# Tuning a nanobody against an actinomycete N-acetyltransferase

The target is an N-acetyltransferase from Actinomycetes, or possibly one domain of it, and the binder is a 114-residue nanobody. All structures and binding effects here are predicted by computer, not measured in a laboratory.

Target sequence: MEPSSRASGVRLLHDDDRDRYVALDGDEVVGVLYYGDEPSEEPTVRDLRSTVVAPERNGEGIGSTLVRFALDDVRRRGLMARPTCWFVRGWIQRHRVYADLLAEPSRERTQADPDDERNETL

Starting design: QVQLVESGGGLVQVGGSLRLSCVVSGSIPPFDIIGWYRQAPGKRREMVADITNSGKTKYAGSVKGRFTISRDNAKKTSYLQMNNVKPEDTGVYYCRLEVLKPYWGQGTQVTVSS

In silico complex, binder last:
Amino acid sequence: MEPSSRASGVRLLHDDDRDRYVALDGDEVVGVLYYGDEPSEEPTVRDLRSTVVAPERNGEGIGSTLVRFALDDVRRRGLMARPTCWFVRGWIQRHRVYADLLAEPSRERTQADPDDERNETL
Amino acid sequence: QVQLVESGGGLVQVGGSLRLSCVVSGSIPPFDIIGWYRQAPGKRREMVADITNSGKTKYAGSVKGRFTISRDNAKKTSYLQMNNVKPEDTGVYYCRLEVLKPYWGQGTQVTVSS
Repeated sequence: MEPSSRASGVRLLHDDDRDRYVALDGDEVVGVLYYGDEPSEEPTVRDLRSTVVAPERNGEGIGSTLVRFALDDVRRRGLMARPTCWFVRGWIQRHRVYADLLAEPSRERTQADPDDERNETL
Repeated sequence: QVQLVESGGGLVQVGGSLRLSCVVSGSIPPFDIIGWYRQAPGKRREMVADITNSGKTKYAGSVKGRFTISRDNAKKTSYLQMNNVKPEDTGVYYCRLEVLKPYWGQGTQVTVSS
């Protein structure tokens, strides 16, 4: 049985060329967080648009690890975040230390909710 | 369930132009990367270009300045405009869609004749 820190054994990668954060278990991609940058705003807003985790890995904390990694990167780079992704929105509400990074949601985008869980178990 | 259908391949003269299309059908998440890869006989499949949902592009060095990738999200279609083609551009061109894992099309043959 994997310990409660299972997500900590996952390797994280910022694939800047493709506007995504990636979680890897060995060579296997087990999670992604897609974003888009809005450079017309100052500071630049990184719109965190979609979090996807392999369905068989739900509940292992991979989604939370991706969101934390992304928000830490946003802060390090001096950006703001827009939590268009429902999972990111819920996660920040539970981790208010990141609330200072928030920008208003974009009116030009509507993220479709996934059919899976809408809570912190990603 | 997810299907990728390429079209537009064929014979083209050196220096000519050709436009490939890839139509994505089925239920997919709204955020993805669409790309074009190619494989010449006896060689490994190589990346040609890809484009994010928001329009950010990446090109192989061998095609930069000659090929242009684009997408129309409303039509779920990606285009590869191939200009000033060279004999080394000959091969089977594959559409690739990635959300978590990749999906591939069947491929379309491009043959550059001298």

Numbering runs sequentially along each chain rather than following an antibody scheme. The nanobody sits across several target strands and adjoining loops. In CDR1, Phe31 rests against target Tyr34, Arg49 and Ser50, and Ile33 against Arg18, Arg20 and Tyr34. In CDR2, Asp50, Lys56 and Lys58 form salt bridges with target Arg18, Asp19 and Asp17, respectively. In CDR3, Glu98 pairs with target Arg20, Val99 makes a backbone hydrogen bond to Tyr34, and Leu100 covers a valine-rich patch.

Each trial changes the running best, which begins as this design.

## Trial 1

Changing isoleucine 33 to aspartate reduces predicted binding. Asp33 forms a salt bridge with target Arg18 but gives up isoleucine's packing against Arg18, Arg20 and Tyr34. The pose shifts and binder Phe31 loses its contacts, suggesting that the new charge pair cannot replace a nonpolar support.

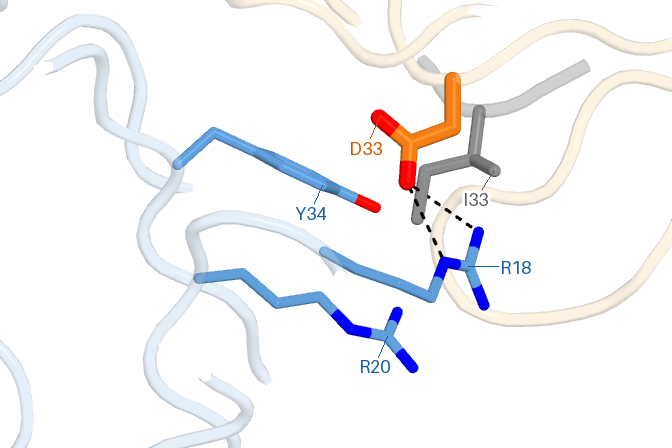
Isoleucine 33 to aspartate near target Arg18, Arg20 and Tyr34, with the old side chain gray, the new one orange and target residues blue. The close-ups each come from a single predicted structure, whose polar contacts are dashed; a bond that most other predictions lack is treated as absent in the text.

## Trial 2

With phenylalanine 31 changed to leucine, predicted binding is essentially unchanged. Although the pose shifts, leucine still meets target Tyr34, Arg49 and Ser50, so an aromatic ring seems dispensable. The starting design stays.

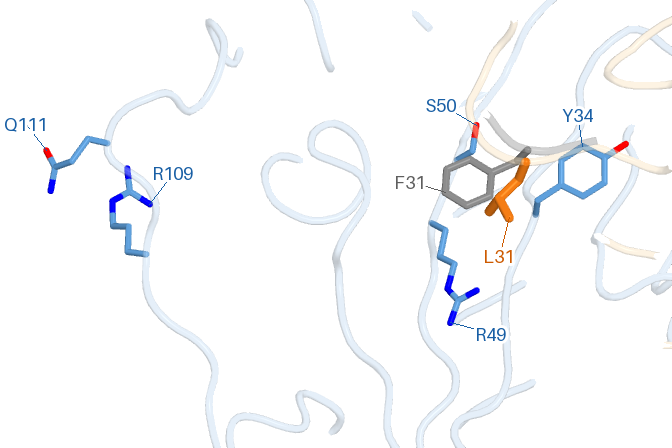
Phenylalanine 31 to leucine, with target Tyr34, Arg49 and Ser50.

## Trial 3

Changing asparagine 53 to glutamine makes no appreciable difference in silico. Neither amide keeps a lasting contact with the target, and the change is dropped.

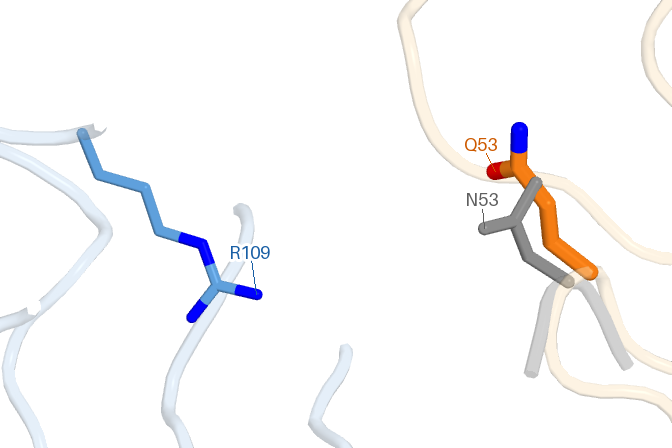
Asparagine 53 to glutamine, with target Arg109.

## Trial 4

Phenylalanine 31 to tryptophan, serine 54 to tyrosine, glutamate 98 to glutamine and leucine 100 to methionine together make predicted binding far weaker. No reliable placement emerges. Losing the charge that paired with target Arg20 may contribute, but no single change can be blamed.

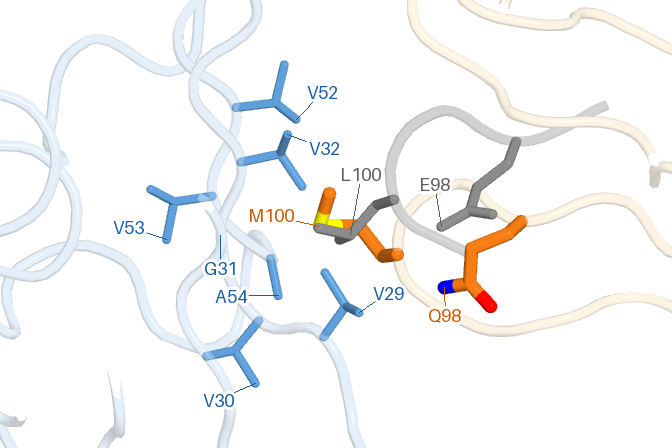
Leucine 100 to methionine and glutamate 98 to glutamine, with target Val29, Val32 and Val52.

## Trial 5

Changing serine 54 to aspartate improves predicted binding. Serine only grazes target Arg49, whereas aspartate forms a salt bridge with it, plausibly supplying a missing countercharge. Binder Lys56 also settles against target Asp19. Asp54 is carried forward.

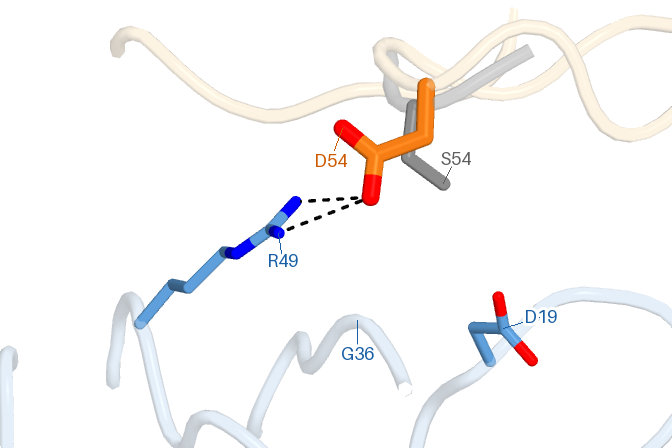
Serine 54 to aspartate, with target Asp19, Gly36 and Arg49.

## Trial 6

The variant with aspartate 32 changed to asparagine outperforms the running best in silico. Both residues merely brush target Tyr34, and binder Ile33 loses contact with target Arg20, so the contacts do not explain the gain. Asn32 joins Asp54 in the running best.

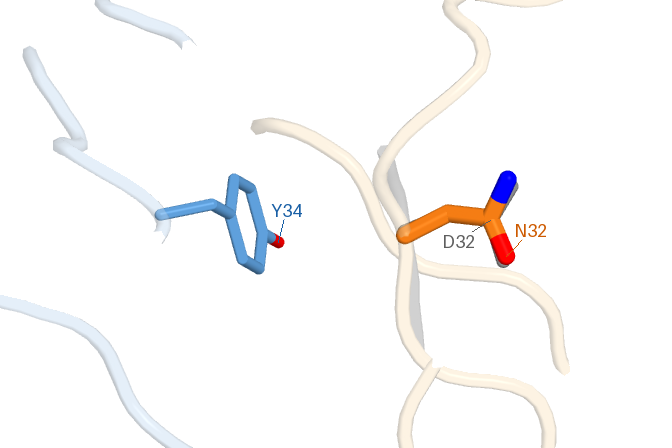
Aspartate 32 to asparagine, beside target Tyr34.

## Trial 7

When glutamate 98 changes to arginine, predicted binding is greatly reduced. The salt bridge to target Arg20 disappears, as do the backbone hydrogen bonds from binder positions 98 and 99 to target Tyr34. Arg98 only skims target Val29 and Tyr34. Facing one positive charge with another probably dislodges this part of CDR3.

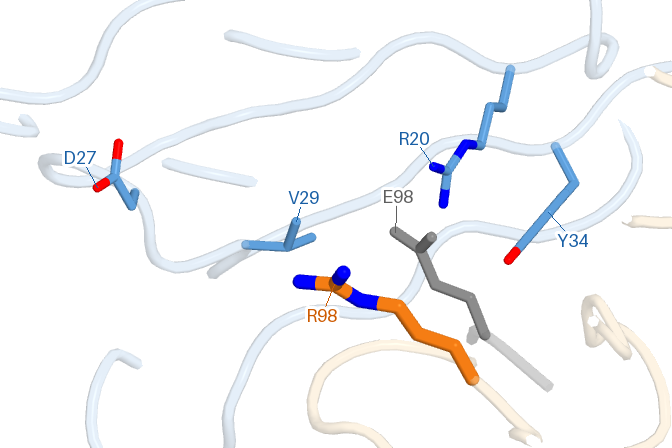
Glutamate 98 to arginine, with target Arg20, Val29 and Tyr34.

## Trial 8

Isoleucine 33 to methionine, aspartate 54 to threonine, lysine 56 to arginine and glutamate 98 to aspartate give much weaker predicted binding. The complex cannot be modelled with confidence. Threonine cannot form a salt bridge with target Arg49, and the shorter Asp98 may not reach target Arg20, though neither explanation is isolated.

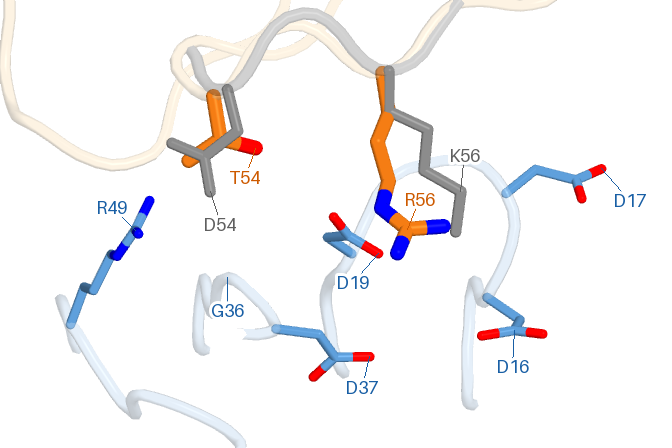
Lysine 56 to arginine and aspartate 54 to threonine, overlaid on the earlier pose, with target Asp17, Asp19 and Arg49.

## Trial 9

Changing lysine 58 to arginine leaves predicted binding about the same. Arginine still lies against target Asp17 and near the like charge of Arg18, but lacks lysine's salt bridge to Asp17. That bridge seems inessential, though Lys58 stays in the running best.

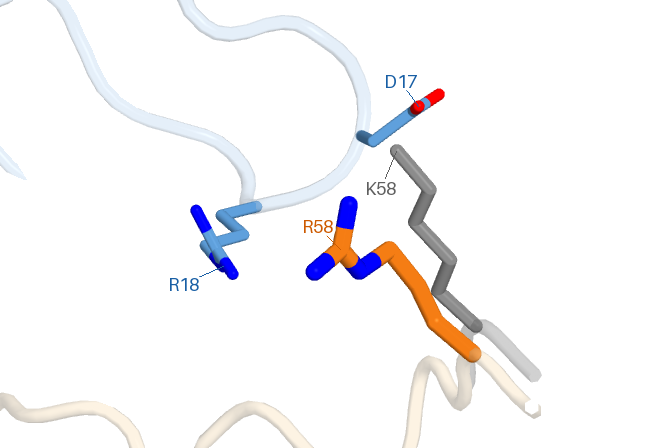
Lysine 58 to arginine, with target Asp17 and Arg18.

## Trial 10

Combining aspartate 50 to asparagine, aspartate 54 to tryptophan, leucine 100 to phenylalanine and lysine 101 to tyrosine sharply reduces predicted binding. The nanobody's position becomes uncertain. The set removes charges that paired with target Arg18, Arg49 and Glu28 while adding bulky rings, and either could be responsible.

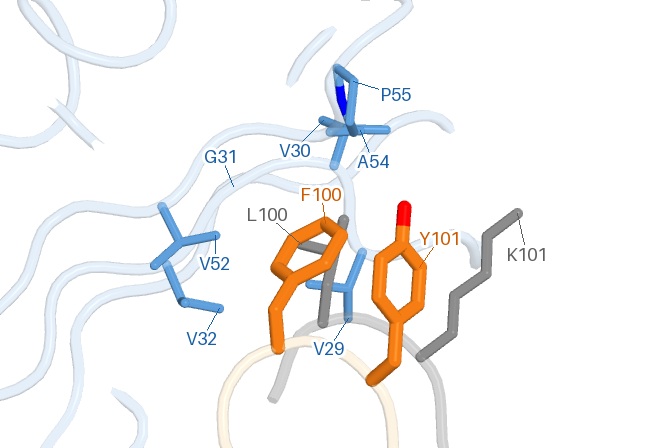
Leucine 100 to phenylalanine and lysine 101 to tyrosine, with target Val29, Val30 and Val52.

## Trial 11

With aspartate 54 changed to tyrosine, the design underperforms in silico. Tyrosine leans against target Arg49 and hydrogen-bonds to it, but the salt bridge is gone. Since aspartate also beats serine, this arginine appears to prefer a charged partner to a neutral hydroxyl.

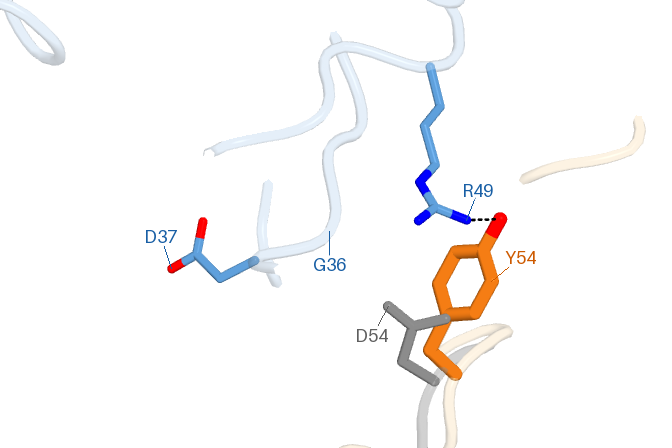
Aspartate 54 to tyrosine, with target Gly36, Asp37 and Arg49.

## Trial 12

Phenylalanine 31 to tyrosine, aspartate 50 to asparagine, aspartate 54 to glutamate and leucine 100 to valine together weaken predicted binding. Tyr31 and Glu54 preserve their predecessors' contacts, while Val100 trades target Gly31 for Val52. Asn50 loses the salt bridge and most contact with target Arg18, a plausible but unproven cause.

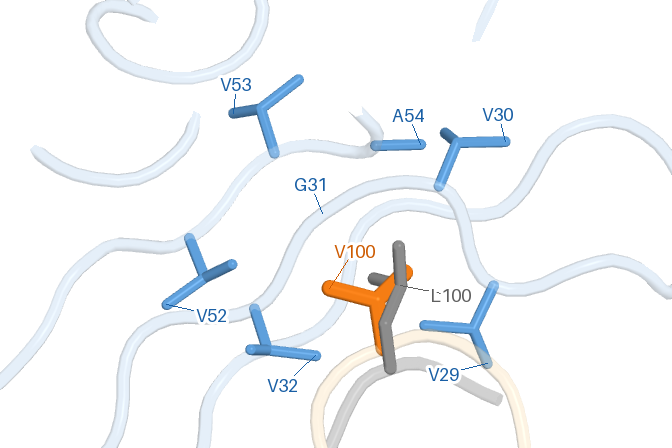
Leucine 100 to valine, with target Val29, Val30, Gly31 and Val52.

## Trial 13

A variant carrying phenylalanine 31 to leucine, threonine 52 to aspartate, lysine 58 to leucine and leucine 100 to glycine underperforms badly in silico. It finds no convincing pose. Leu31 was tolerated alone earlier, which points toward the other changes. Gly100, for example, has no side chain to cover the target's valines.

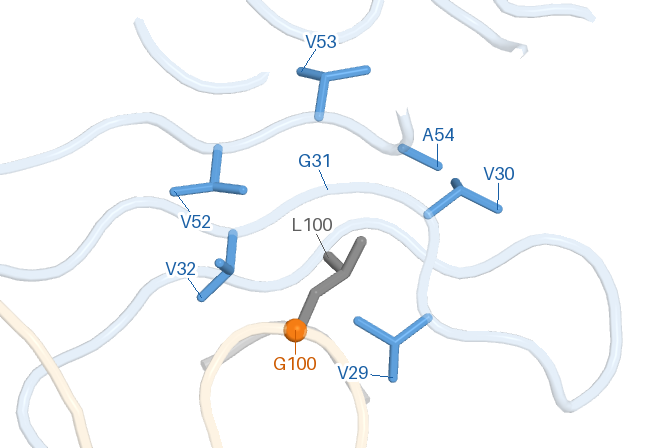
Leucine 100 to glycine, overlaid on the earlier pose, with target Val29, Val30 and Ala54.

## Trial 14

Changing asparagine 32 to glutamine makes predicted binding weaker. The longer amide loses the faint contact with target Tyr34, while binder Ile33 regains target Arg20. These small shifts explain little, but asparagine fares better here than either its charged or its longer relative.

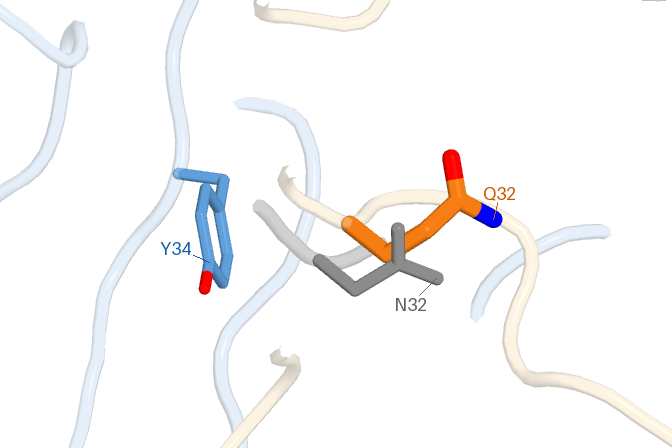
Asparagine 32 to glutamine, beside target Tyr34.

## Trial 15

After phenylalanine 31 to leucine, threonine 52 to isoleucine, glutamate 98 to lysine and valine 99 to glutamine, predicted binding is far weaker. No dependable complex emerges. Lys98 repeats the charge reversal opposite target Arg20 from trial 7, making it a suspect, though Gln99 also replaces a nonpolar neighbor of target Val52.

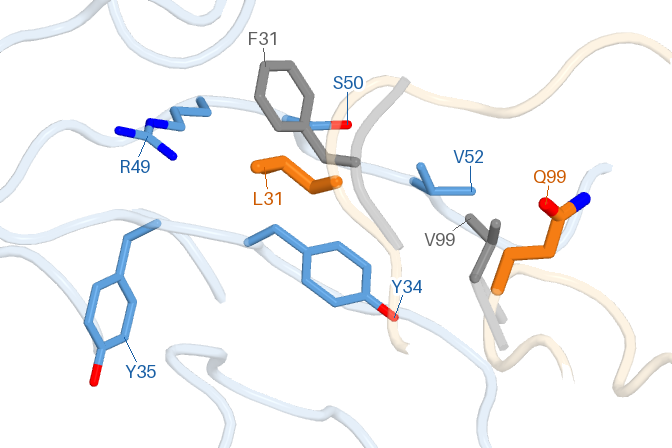
Phenylalanine 31 to leucine and valine 99 to glutamine, overlaid on the earlier pose, with target Tyr34, Arg49 and Val52.

## Trial 16

Phenylalanine 31 to aspartate, isoleucine 34 to methionine, asparagine 53 to threonine and lysine 58 to arginine together strengthen predicted binding. Asp31 lets go of target Ser50 but stays against Tyr34 and Arg49, adding a salt bridge to the latter. Binder Met34 and Thr53 make no persistent target contact, and Arg58 lies along target Asp17 and Arg18 without lysine's salt bridge.

The new charge pair is an appealing explanation, but Asp31 is never tried alone. All four changes are carried forward.

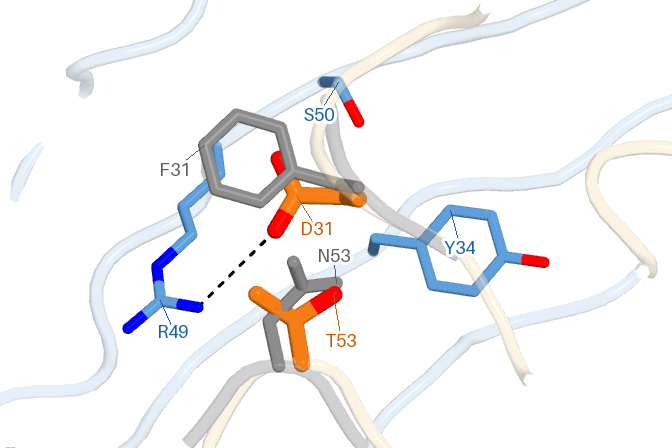
Phenylalanine 31 to aspartate and asparagine 53 to threonine, with target Tyr34, Arg49 and Ser50.

## Trial 17

Threonine 53 to tyrosine, arginine 58 to histidine, glutamate 98 to phenylalanine and leucine 100 to methionine greatly reduce predicted binding. The model gives no trustworthy arrangement. Target Arg20 again loses its acidic partner, although the accompanying changes may also matter.

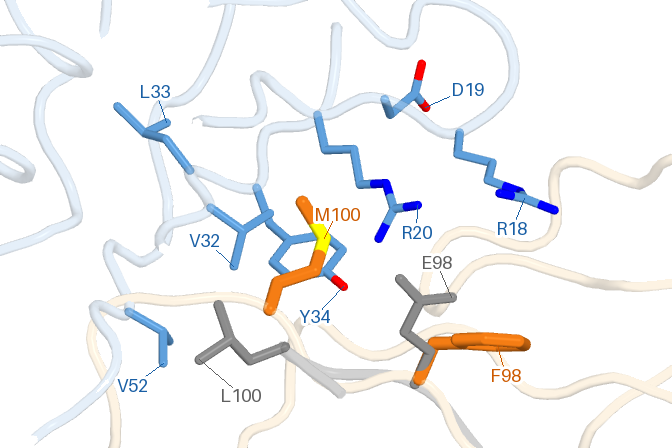
Leucine 100 to methionine and glutamate 98 to phenylalanine, overlaid on the earlier pose, with target Arg20, Val32 and Tyr34.

## Trial 18

With aspartate 31 to serine, aspartate 50 to glutamate, threonine 52 to proline and arginine 58 to methionine, predicted binding is much weaker. Glu50 keeps the salt bridge to target Arg18, and Met58 still meets Asp17 and Arg18. However, Ser31 loses target Arg49, Pro52 only grazes the target, and binder Lys56 loses its hydrogen bond to the backbone of target Asp16. Both CDR1 and CDR2 appear loosened, with no single cause isolated.

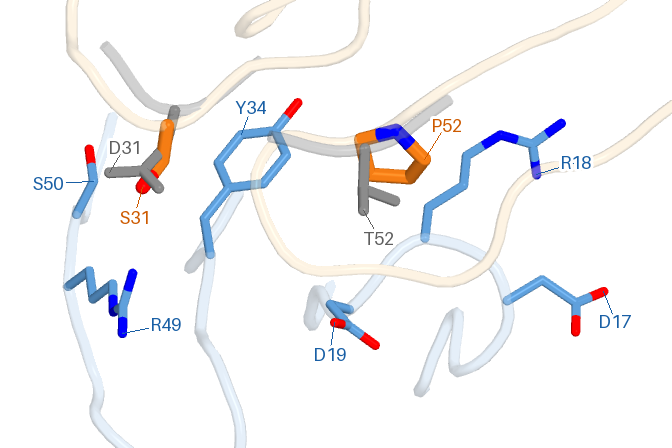
Aspartate 31 to serine and threonine 52 to proline, with target Arg18, Tyr34 and Arg49.

## What this target wants from a binder

The overall best is the design from trial 16, which carries Asp31, Asn32, Met34, Thr53, Asp54 and Arg58. It far outperforms the starting design in silico, and its interface is predicted with confidence.

Final design: QVQLVESGGGLVQVGGSLRLSCVVSGSIPPDNIMGWYRQAPGKRREMVADITTDGKTRYAGSVKGRFTISRDNAKKTSYLQMNNVKPEDTGVYYCRLEVLKPYWGQGTQVTVSS

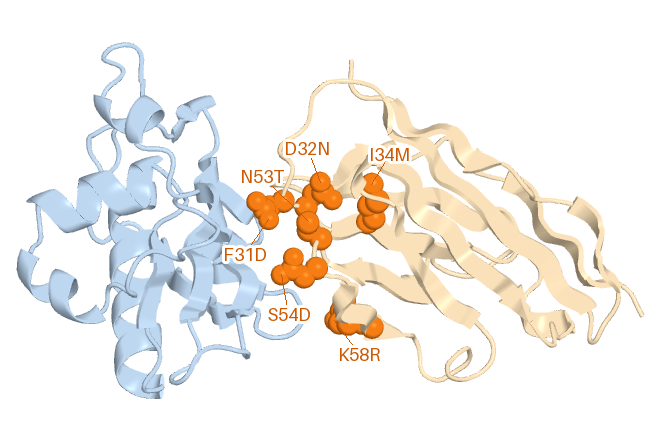
The final complex, with the target pale blue, the binder pale orange and side chains that differ from the start as orange spheres.

Above all, the predictions favor acidic side chains facing the target's arginines. Single changes support binder Glu98 opposite target Arg20 and binder Asp54 opposite target Arg49. Binder Asp31, also at Arg49, and Asp50, at Arg18, fit the pattern but are tested only in combinations.

Between these charges, the predictions favor nonpolar Ile33 against target Arg18 and Tyr34, and a short, neutral asparagine at binder position 32. The best design also keeps Val99 against target Val52, Leu100 over the valine-rich patch, Thr52 against target Arg18 and Lys56 paired with target Asp19, though none is varied alone. Binder position 58 accepts lysine or arginine.

The changes to avoid, by these predictions, are a positive charge at binder position 98, a neutral residue in place of Asp54, glutamine at 32 and aspartate at 33, where the new salt bridge comes at the expense of packing.